The binder covers a stretch of β-strands and adjoining loops on a DUF6265 domain-containing protein from Sphingomonadales, a surface that mixes charged, aliphatic and aromatic side chains.

Target sequence: MTHPAPAQTVEGLGWLAGDWAELRGELLTEESWMPPRGGMLIGMNRAGTAERVAMFEFMRIAAGEGGRLALHVQPRGAPASAFPATAFTQNSITFENAAHDYPQRIRYWREGEVLMAEISLADGSKPFRWRFERKR

The binder is a nanobody, and it starts as: QVQLVESGGGLVQPGGSLRLSCAASGFTVSDQIMYWVRQAPGKGPEWLSHMGFSGIPKKYTDSVKGRFTISRDNAKNTLYLQMNSLKPDDTAVYYCVARDISEYFAVYWGQGTQVTVSS

The predicted pose of the binder on its target:
Amino acid sequence: MTHPAPAQTVEGLGWLAGDWAELRGELLTEESWMPPRGGMLIGMNRAGTAERVAMFEFMRIAAGEGGRLALHVQPRGAPASAFPATAFTQNSITFENAAHDYPQRIRYWREGEVLMAEISLADGSKPFRWRFERKR
Amino acid sequence: QVQLVESGGGLVQPGGSLRLSCAASGFTVSDQIMYWVRQAPGKGPEWLSHMGFSGIPKKYTDSVKGRFTISRDNAKNTLYLQMNSLKPDDTAVYYCVARDISEYFAVYWGQGTQVTVSS
């Protein structure tokens, strides 16, 4: 098998589940993922300061018609944008949609107890990362 | 709509100074997290410093600490990077980056301005 894109189920994404936060100066970003169940991971993200929530998003990871996993993102509940999965390992997954201006690539991976998230152009240029620690 | 335009780059001798500007339109710089990032040829991006809502500069990377200063002028909607004691290793394209906290994936990159430090 040399196929780079995953044909796996969401059950291999248990490492993503949890309640996560990154504090970067004044900006608190919180992300939560329910454990995989029934072919789906459900998540949400909220960001802002101690005094003001600036944004929230709903997210899900599920297989499409062809069995390929995709990340669906709904800013403030708007209709979803989809990013099909193109690669994964035991503790990482990459989603891509080259039709978007930015981002075109969204990656999640674990570094020990830390959850990393990164967006970029498809070739990895112009990256932006979050370094999430588990919430207490 | 959102646009970040860097300027002020150029060729400078070692030990010299430059001030980079990042003029923003389509949003207010004080409402966002603003960053300076540089990328030398063949290297990955290096995140130099950032400024959040308070306007207090945040952690500088070790390679520029003490030599570079981030600041902003809210009336001009502009972010600045004052670069002193420049070294050849500072040669790079310098980018202004905005994290628009109204959306999770809303990040905007400027086009970049070239800084070349050579004798």
């Amino acid at each position: 098998m040399t196929h780079p894109a995953p044909a796996q189920t969401v059950e291999g994404l248990g490492w993503l589940a949890g309640d996560w936060a990154e504090l970067r100066g004044e900006l608190l970003t919180e992300e939560s993922w329910m454990p995989p169940r029934g072919g789906m991971l459900i998540g949400m993200n909220r960001a802002g300061t101690a005094e003001r929530v600036a944004m929230f998003e709903f997210m899900r990871i599920a297989a499409g018609e062809g069995g390929r996993l995709a990340l669906h993102v709904q800013p403030r509940g708007a209709p979803a944008s989809a990013f099909p999965a193109t690669a994964f390992t035991q503790n990482s997954i990459t989603f891509e949609n080259a039709a978007h201006d930015y981002p075109q690539r969204i990656r999640y991976w674990r570094e020990g107890e830390v959850l990393m998230a990164e967006i970029s152009l498809a070739d990895g240029s112009k990256p932006f990362r979050w370094r999430f620690e588990r919430k207490r | 709509q959102v646009q970040l335009v860097e300027s002020g780059g150029g060729l400078v001798q070692p030990g010299g100074s430059l001030r980079l500007s990042c003029a923003a339109s389509g949003f207010t710089v004080s409402d966002q997290i603003m960053y300076w990032v540089r990328q030398a040829p063949g290297k990955g991006p290096e995140w130099l410093s950032h400024m959040g809502f308070s306007g207090i500069p945040k952690k500088y990377t070790d390679s520029v600490k003490g030599r570079f200063t981030i600041s902003r002028d809210n009336a001009k909607n502009t972010l600045y990077l004052q670069m002193n004691s420049l070294k050849p290793d500072d040669t790079a394209v310098y980018y202004c980056v905005a994290r628009d906290i109204s959306e999770y994936f809303a990040v905007y990159w400027g086009q970049g301005t070239q800084v070349t430090v050579s004798s």

All structures and outcomes here come from computed predictions, not binding measurements. Residues are numbered sequentially along each chain, without an antibody numbering scheme. Each design is made from and compared with the parent, meaning the best design so far.

What does G52V, in the binder's CDR2 loop, do? It is expected to hurt, so the parent stays. The glycine only grazes target E26, and with valine the binder cannot be placed reliably. A branched side chain may lack room here, though that is an inference.

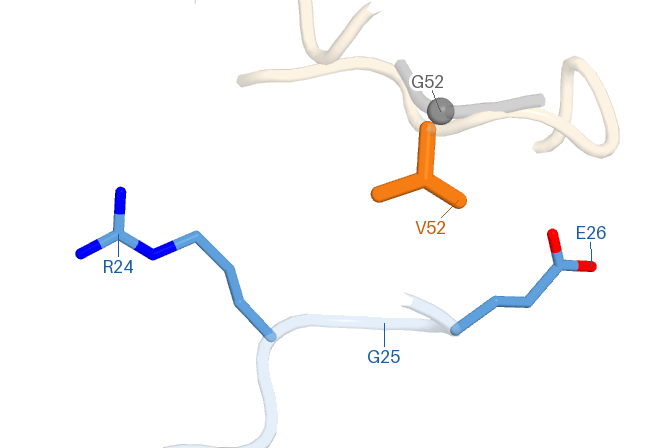
G52V beside target R24, G25 and E26, with the old side chain gray, the new one orange and target residues blue. The close-ups each come from a single predicted structure, whose polar contacts are dashed; only those that persist from model to model count as bonds in the text.

How about Y104R, in CDR3? This mutation is expected to help greatly, and the design becomes the parent. The tyrosine hydrogen-bonds to target E31 and, through its backbone, to E57. Arginine forms salt bridges with both glutamates and a hydrogen bond to target Y108, while still lying against N45, M55 and M59. Matching the acidic pair with a positive charge probably outweighs the packing lost on target W130 and elsewhere.

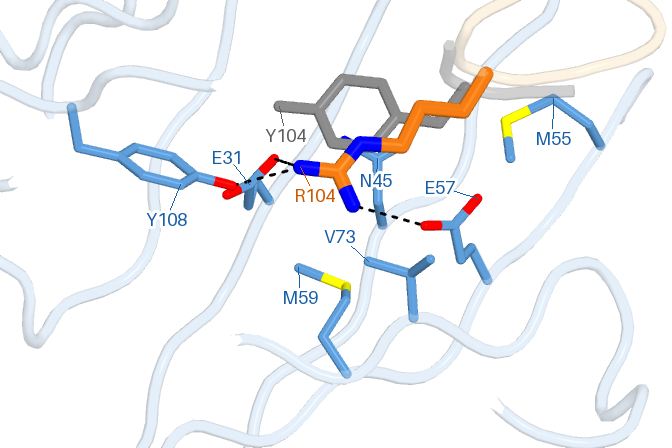
Y104R among target E31, N45, M55, E57, M59 and Y108.

What happens with Y35W, S102Y, R104W and F105Y together? They are expected to hurt badly and are dropped. Tryptophan at 104 finds nonpolar partners, including target V73, P75 and F83, but gives up both salt bridges. Binder position 35, in CDR1, also loses its hydrogen bond to target R24. The new tyrosines hydrogen-bond to target R52 and E57, apparently too little to compensate.

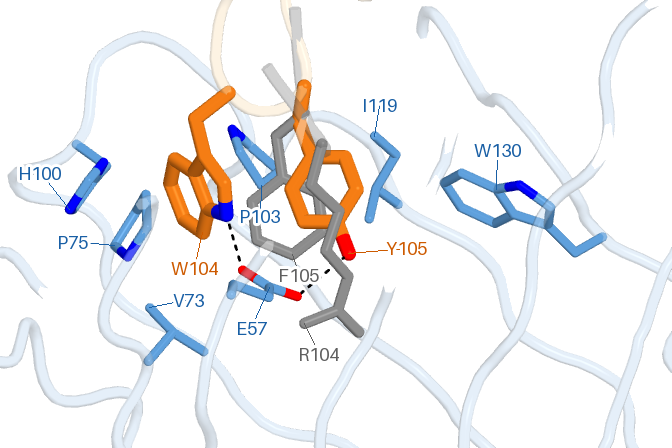
R104W and F105Y near target E57, V73, P75, P103 and W130.

And the combination of F53D, S102Y, R104S and V107Q? It is expected to hurt severely, leaving the parent in place. No dependable binding arrangement emerges. Serine cannot reproduce the arginine's salt bridges, and glutamine puts a polar group where binder V107 meets target Y102 and F128, but the blame cannot be divided.

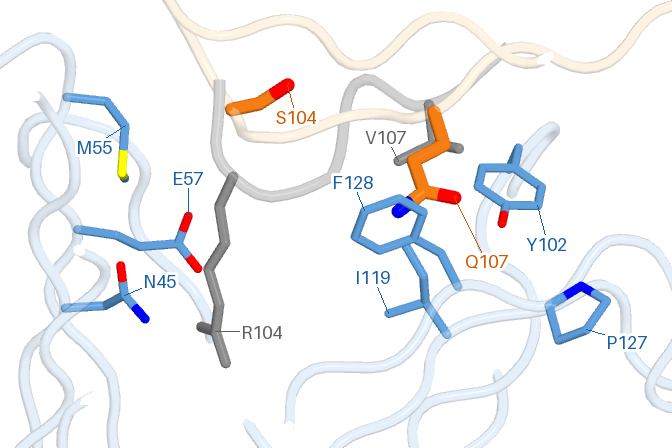
R104S and V107Q laid onto the parent's pose, near target M55, E57, Y102 and F128.

How do the CDR3 neighbors I101L and S102W fare? The pair is expected to hurt a great deal and is discarded. In the parent, I101 rests against target L27 and A54, and the backbone of S102 hydrogen-bonds to target R76. The variant's placement is uncertain, so crowding by tryptophan is only a possible explanation.

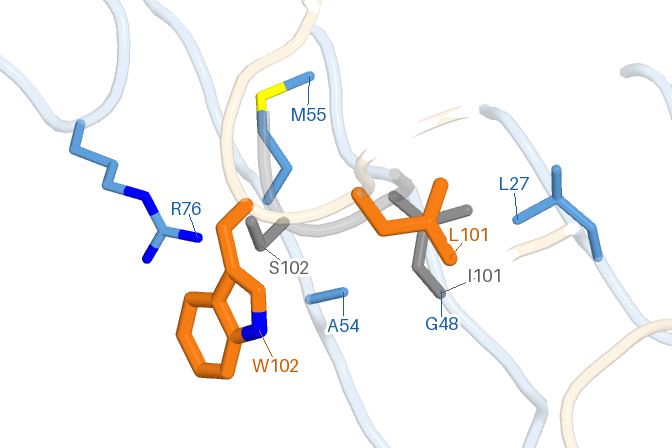
I101L and S102W beside target L27, A54 and R76.

What if I33L, Y35R, F105M and V107L arrive together? They are expected to hurt heavily, so none is kept. All four replace contacting residues, and the binder no longer settles into a credible position. Arginine at 35 might repel target R24, while the other mutations reshape packing against target L27, I119 and F128.

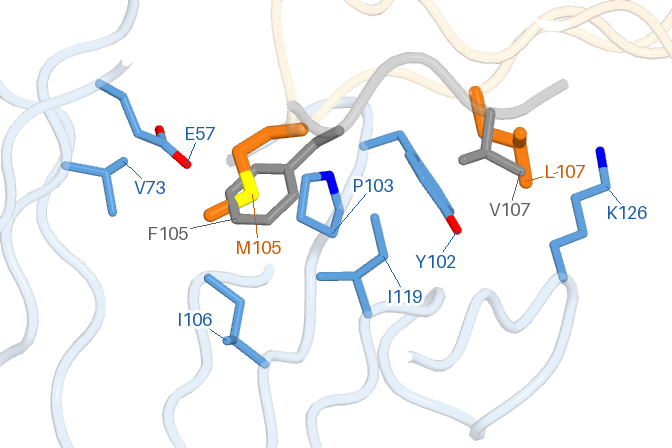
F105M and V107L near target V73, Y102, P103, I106 and I119.

What does F105H do on its own? It is expected to hurt sharply, and phenylalanine stays. That ring occupies a nonpolar patch formed by target P103, I106 and I119, whereas histidine yields no trustworthy model of the complex. A smaller, more polar ring is plausibly a poor match, since burying its nitrogens without partners is costly.

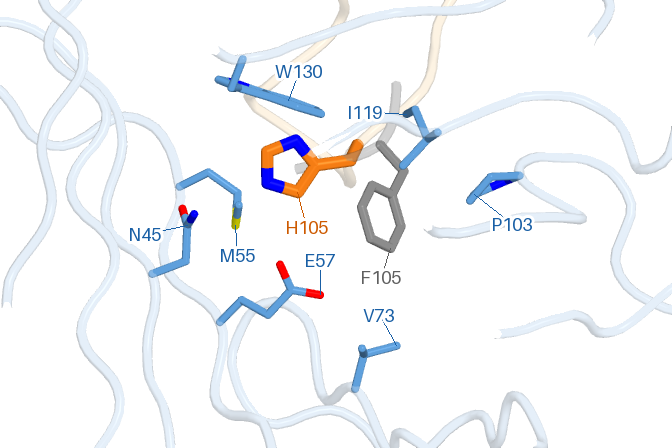
F105H among target V73, P103, I119 and W130.

What comes of rewriting CDR3 with R99Y, I101V, S102Y and E103Q? The set is expected to hurt considerably and is not carried forward. The mutated residues keep or extend their contacts, with tyrosine at 99 reaching target L27. Yet the unchanged binder R104 loses its salt bridge to target E31 and its packing on N45 and M59. The damage may therefore be indirect, through a shift in the loop.

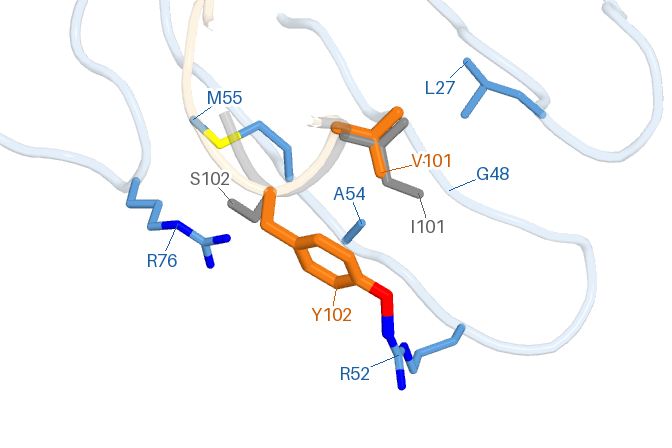
I101V and S102Y near target L27, R52, A54 and R76.

How does a design with Q32Y, R99Q, I101V and E103D compare? It is expected to help and becomes the parent. The mutated positions keep their roles: 99 touches target F128, 101 meets L27 and A54, 103 brushes M55, and 32 has no lasting contact. Elsewhere, binder Y35, R104 and F105 gain packing on target R24, W130 and V73 respectively, although R104 loses M59 and Y108. The interface may seat better, but no single mutation earns the credit.

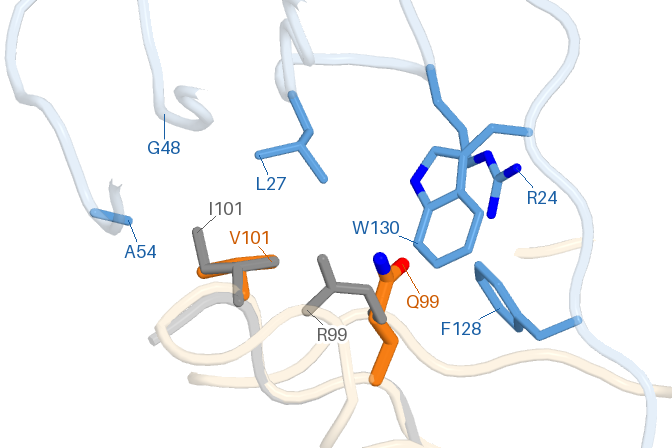
I101V and R99Q beside target R24, L27, A54 and F128.

What about Y35M? The swap is expected to hurt, so tyrosine remains. Methionine still touches target F128 but loses both the hydrogen bond and the packing with target R24. Binder I33 and Q99 pick up contacts with that arginine, seemingly without replacing what tyrosine supplies.

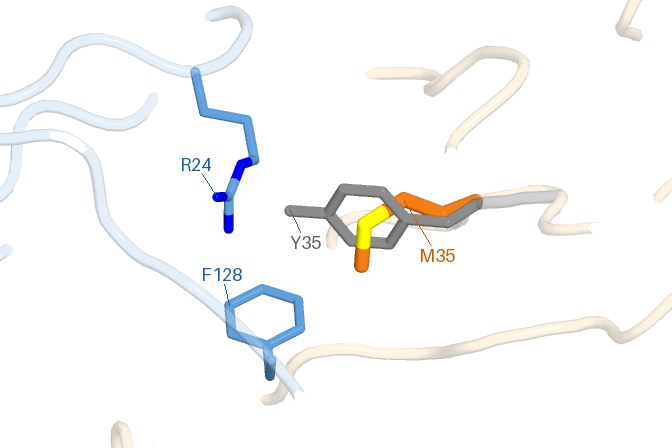
Y35M with target R24 and F128.

Where do I33V and Y35L lead? They are expected to hurt, and the parent stands. Leucine lies against target R24 and F128 as tyrosine does, and valine keeps target L27, but the hydrogen bond to R24 is gone. Taken with Y35M, this suggests that nonpolar contact alone is insufficient at 35, although I33V may contribute.

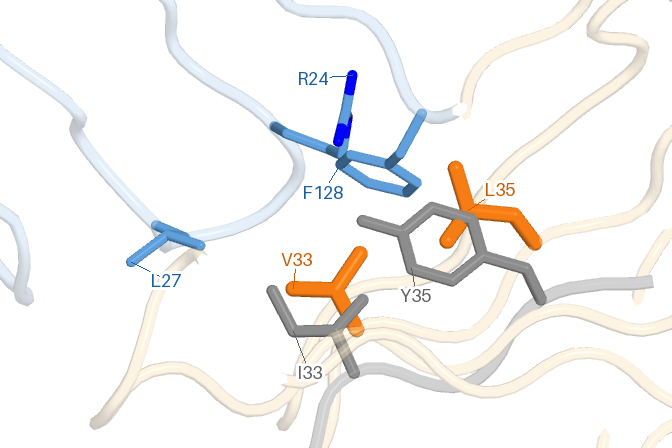
Y35L and I33V beside target R24, L27 and F128.

Does V101I, a return to the starting residue, matter? It is expected to make little difference, and valine is retained. Both side chains touch target L27 and A54, so the extra carbon seems neither needed nor obstructive. This also suggests that I101V alone does not account for the earlier gain.

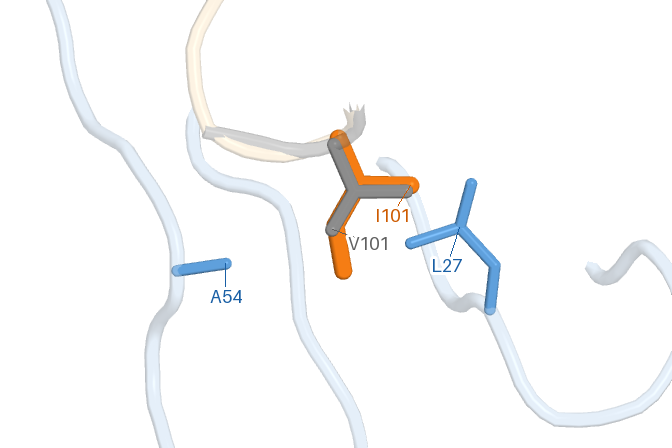
V101I next to target L27 and A54.

What is the effect of F53L with R104Y? The two are expected to hurt greatly and are set aside. Tyrosine packs broadly and hydrogen-bonds to target E31, but it cannot form the salt bridges. Leucine keeps a backbone hydrogen bond to target E26 while losing the ring's packing on E26 and T49. Given the result for Y104R alone, the missing charge is the likelier main cause.

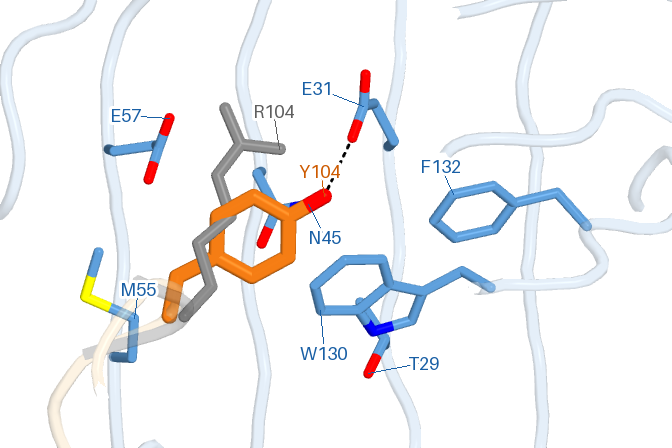
R104Y among target E31, N45, M55, E57 and W130.

How do Y35S and G52D play out? Together they are expected to hurt badly, and neither is adopted. Serine makes no steady contact, giving up tyrosine's hold on target R24 and F128. Aspartate gains a hydrogen bond to the backbone of target E26, but it also brings a negative charge near that glutamate, which may add to the cost.

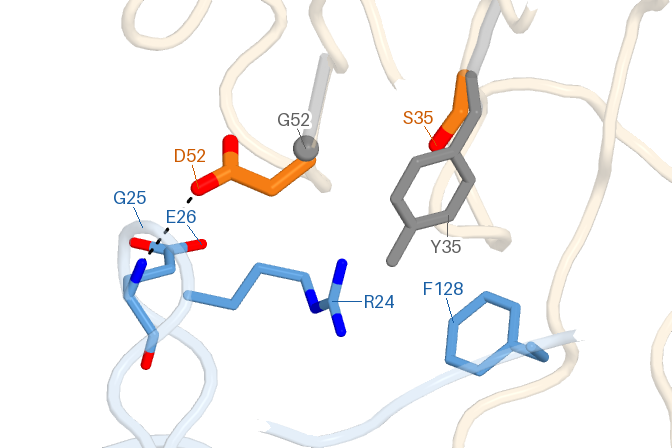
G52D and Y35S near target R24, G25, E26 and F128.

What follows from K58A in CDR2 and A106G in CDR3? These mutations are expected to help, and both enter the parent. The lysine only skims target G25, neither new residue has a stable target partner, and binder V101 loses its contact with target A54. The contacts do not explain this improvement.

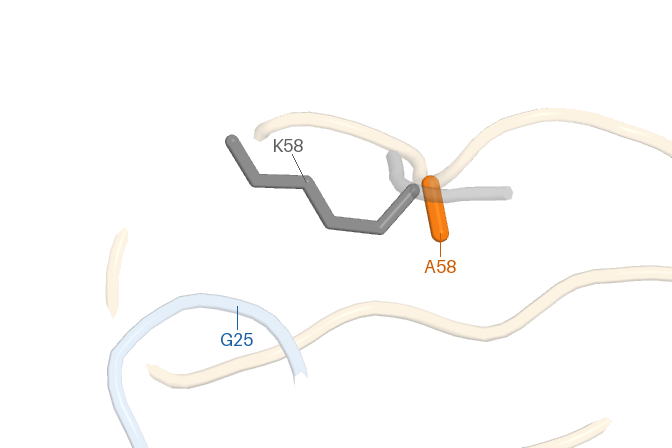
K58A beside target G25.

What does S54R bring to CDR2? It is expected neither to help nor to hurt appreciably, so serine stays. Serine hardly reaches target E26, whereas arginine lies against it and forms a salt bridge. E26 sits in a loop, where exposure to water and the cost of ordering a long side chain may cancel the benefit.

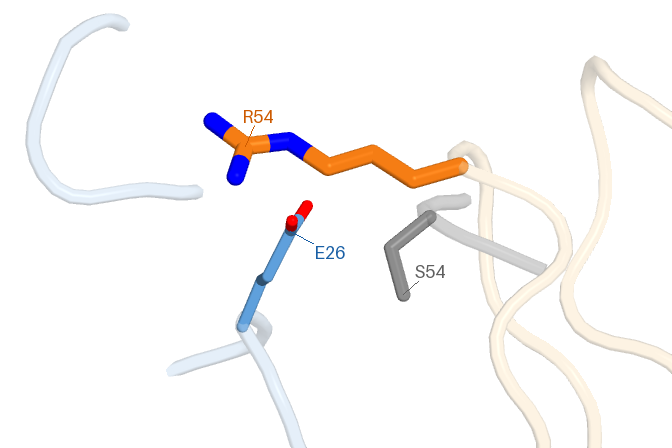
S54R next to target E26.

How does the parent respond to Y32R, S54T, R104M and G106A? The combination is expected to hurt severely and is left behind. Methionine touches target M55 and E57 but has no charge to pair with E31 and E57. Threonine adds packing on target E26, and binder positions 32 and 106 still lack steady contacts. The lost salt bridges are the leading suspect, though undoing A106G could also matter.

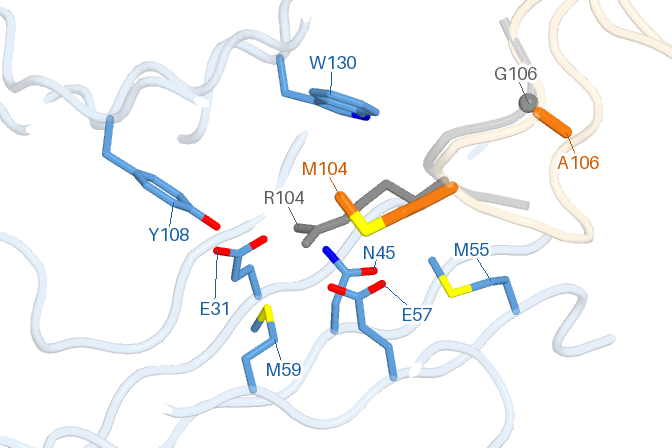
R104M and G106A near target E31, M55, E57 and W130.

The best design overall carries Q32Y, K58A, R99Q, I101V, E103D, Y104R and A106G. Together these mutations are expected to help greatly relative to the start, and the interface is predicted with confidence.

Its sequence is: QVQLVESGGGLVQPGGSLRLSCAASGFTVSDYIMYWVRQAPGKGPEWLSHMGFSGIPAKYTDSVKGRFTISRDNAKNTLYLQMNSLKPDDTAVYYCVAQDVSDRFGVYWGQGTQVTVSS

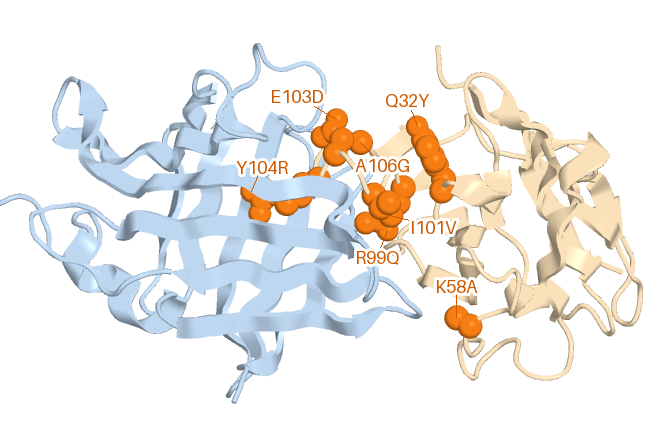
The whole final complex, with the target pale blue, the binder pale orange and side chains that differ from the start as orange spheres.

Against this target, the predictions most clearly favor arginine at binder position 104, bridging target E31 and E57. Beside it, they favor phenylalanine at 105 for the nonpolar patch of target V73, P103, I106 and I119. At 35 they prefer tyrosine, which combines packing on target R24 and F128 with a hydrogen bond to R24.

Around these anchors, binder I33 and either valine or isoleucine at 101 cover target L27, binder F53 meets target E26 and T49, and binder V107 fits against target Y102 and F128. The binder's framework residues P45, W47 and W109 cover target K126 to F128, though no mutation tests them.

The predictions argue against removing the charge at 104, placing histidine at 105, giving up the hydrogen bond at 35 or putting valine at 52. Large aromatics at binder position 102 also deserve caution, although they appear only alongside other mutations. New contacts elsewhere do not appear to make up for disturbing an anchor.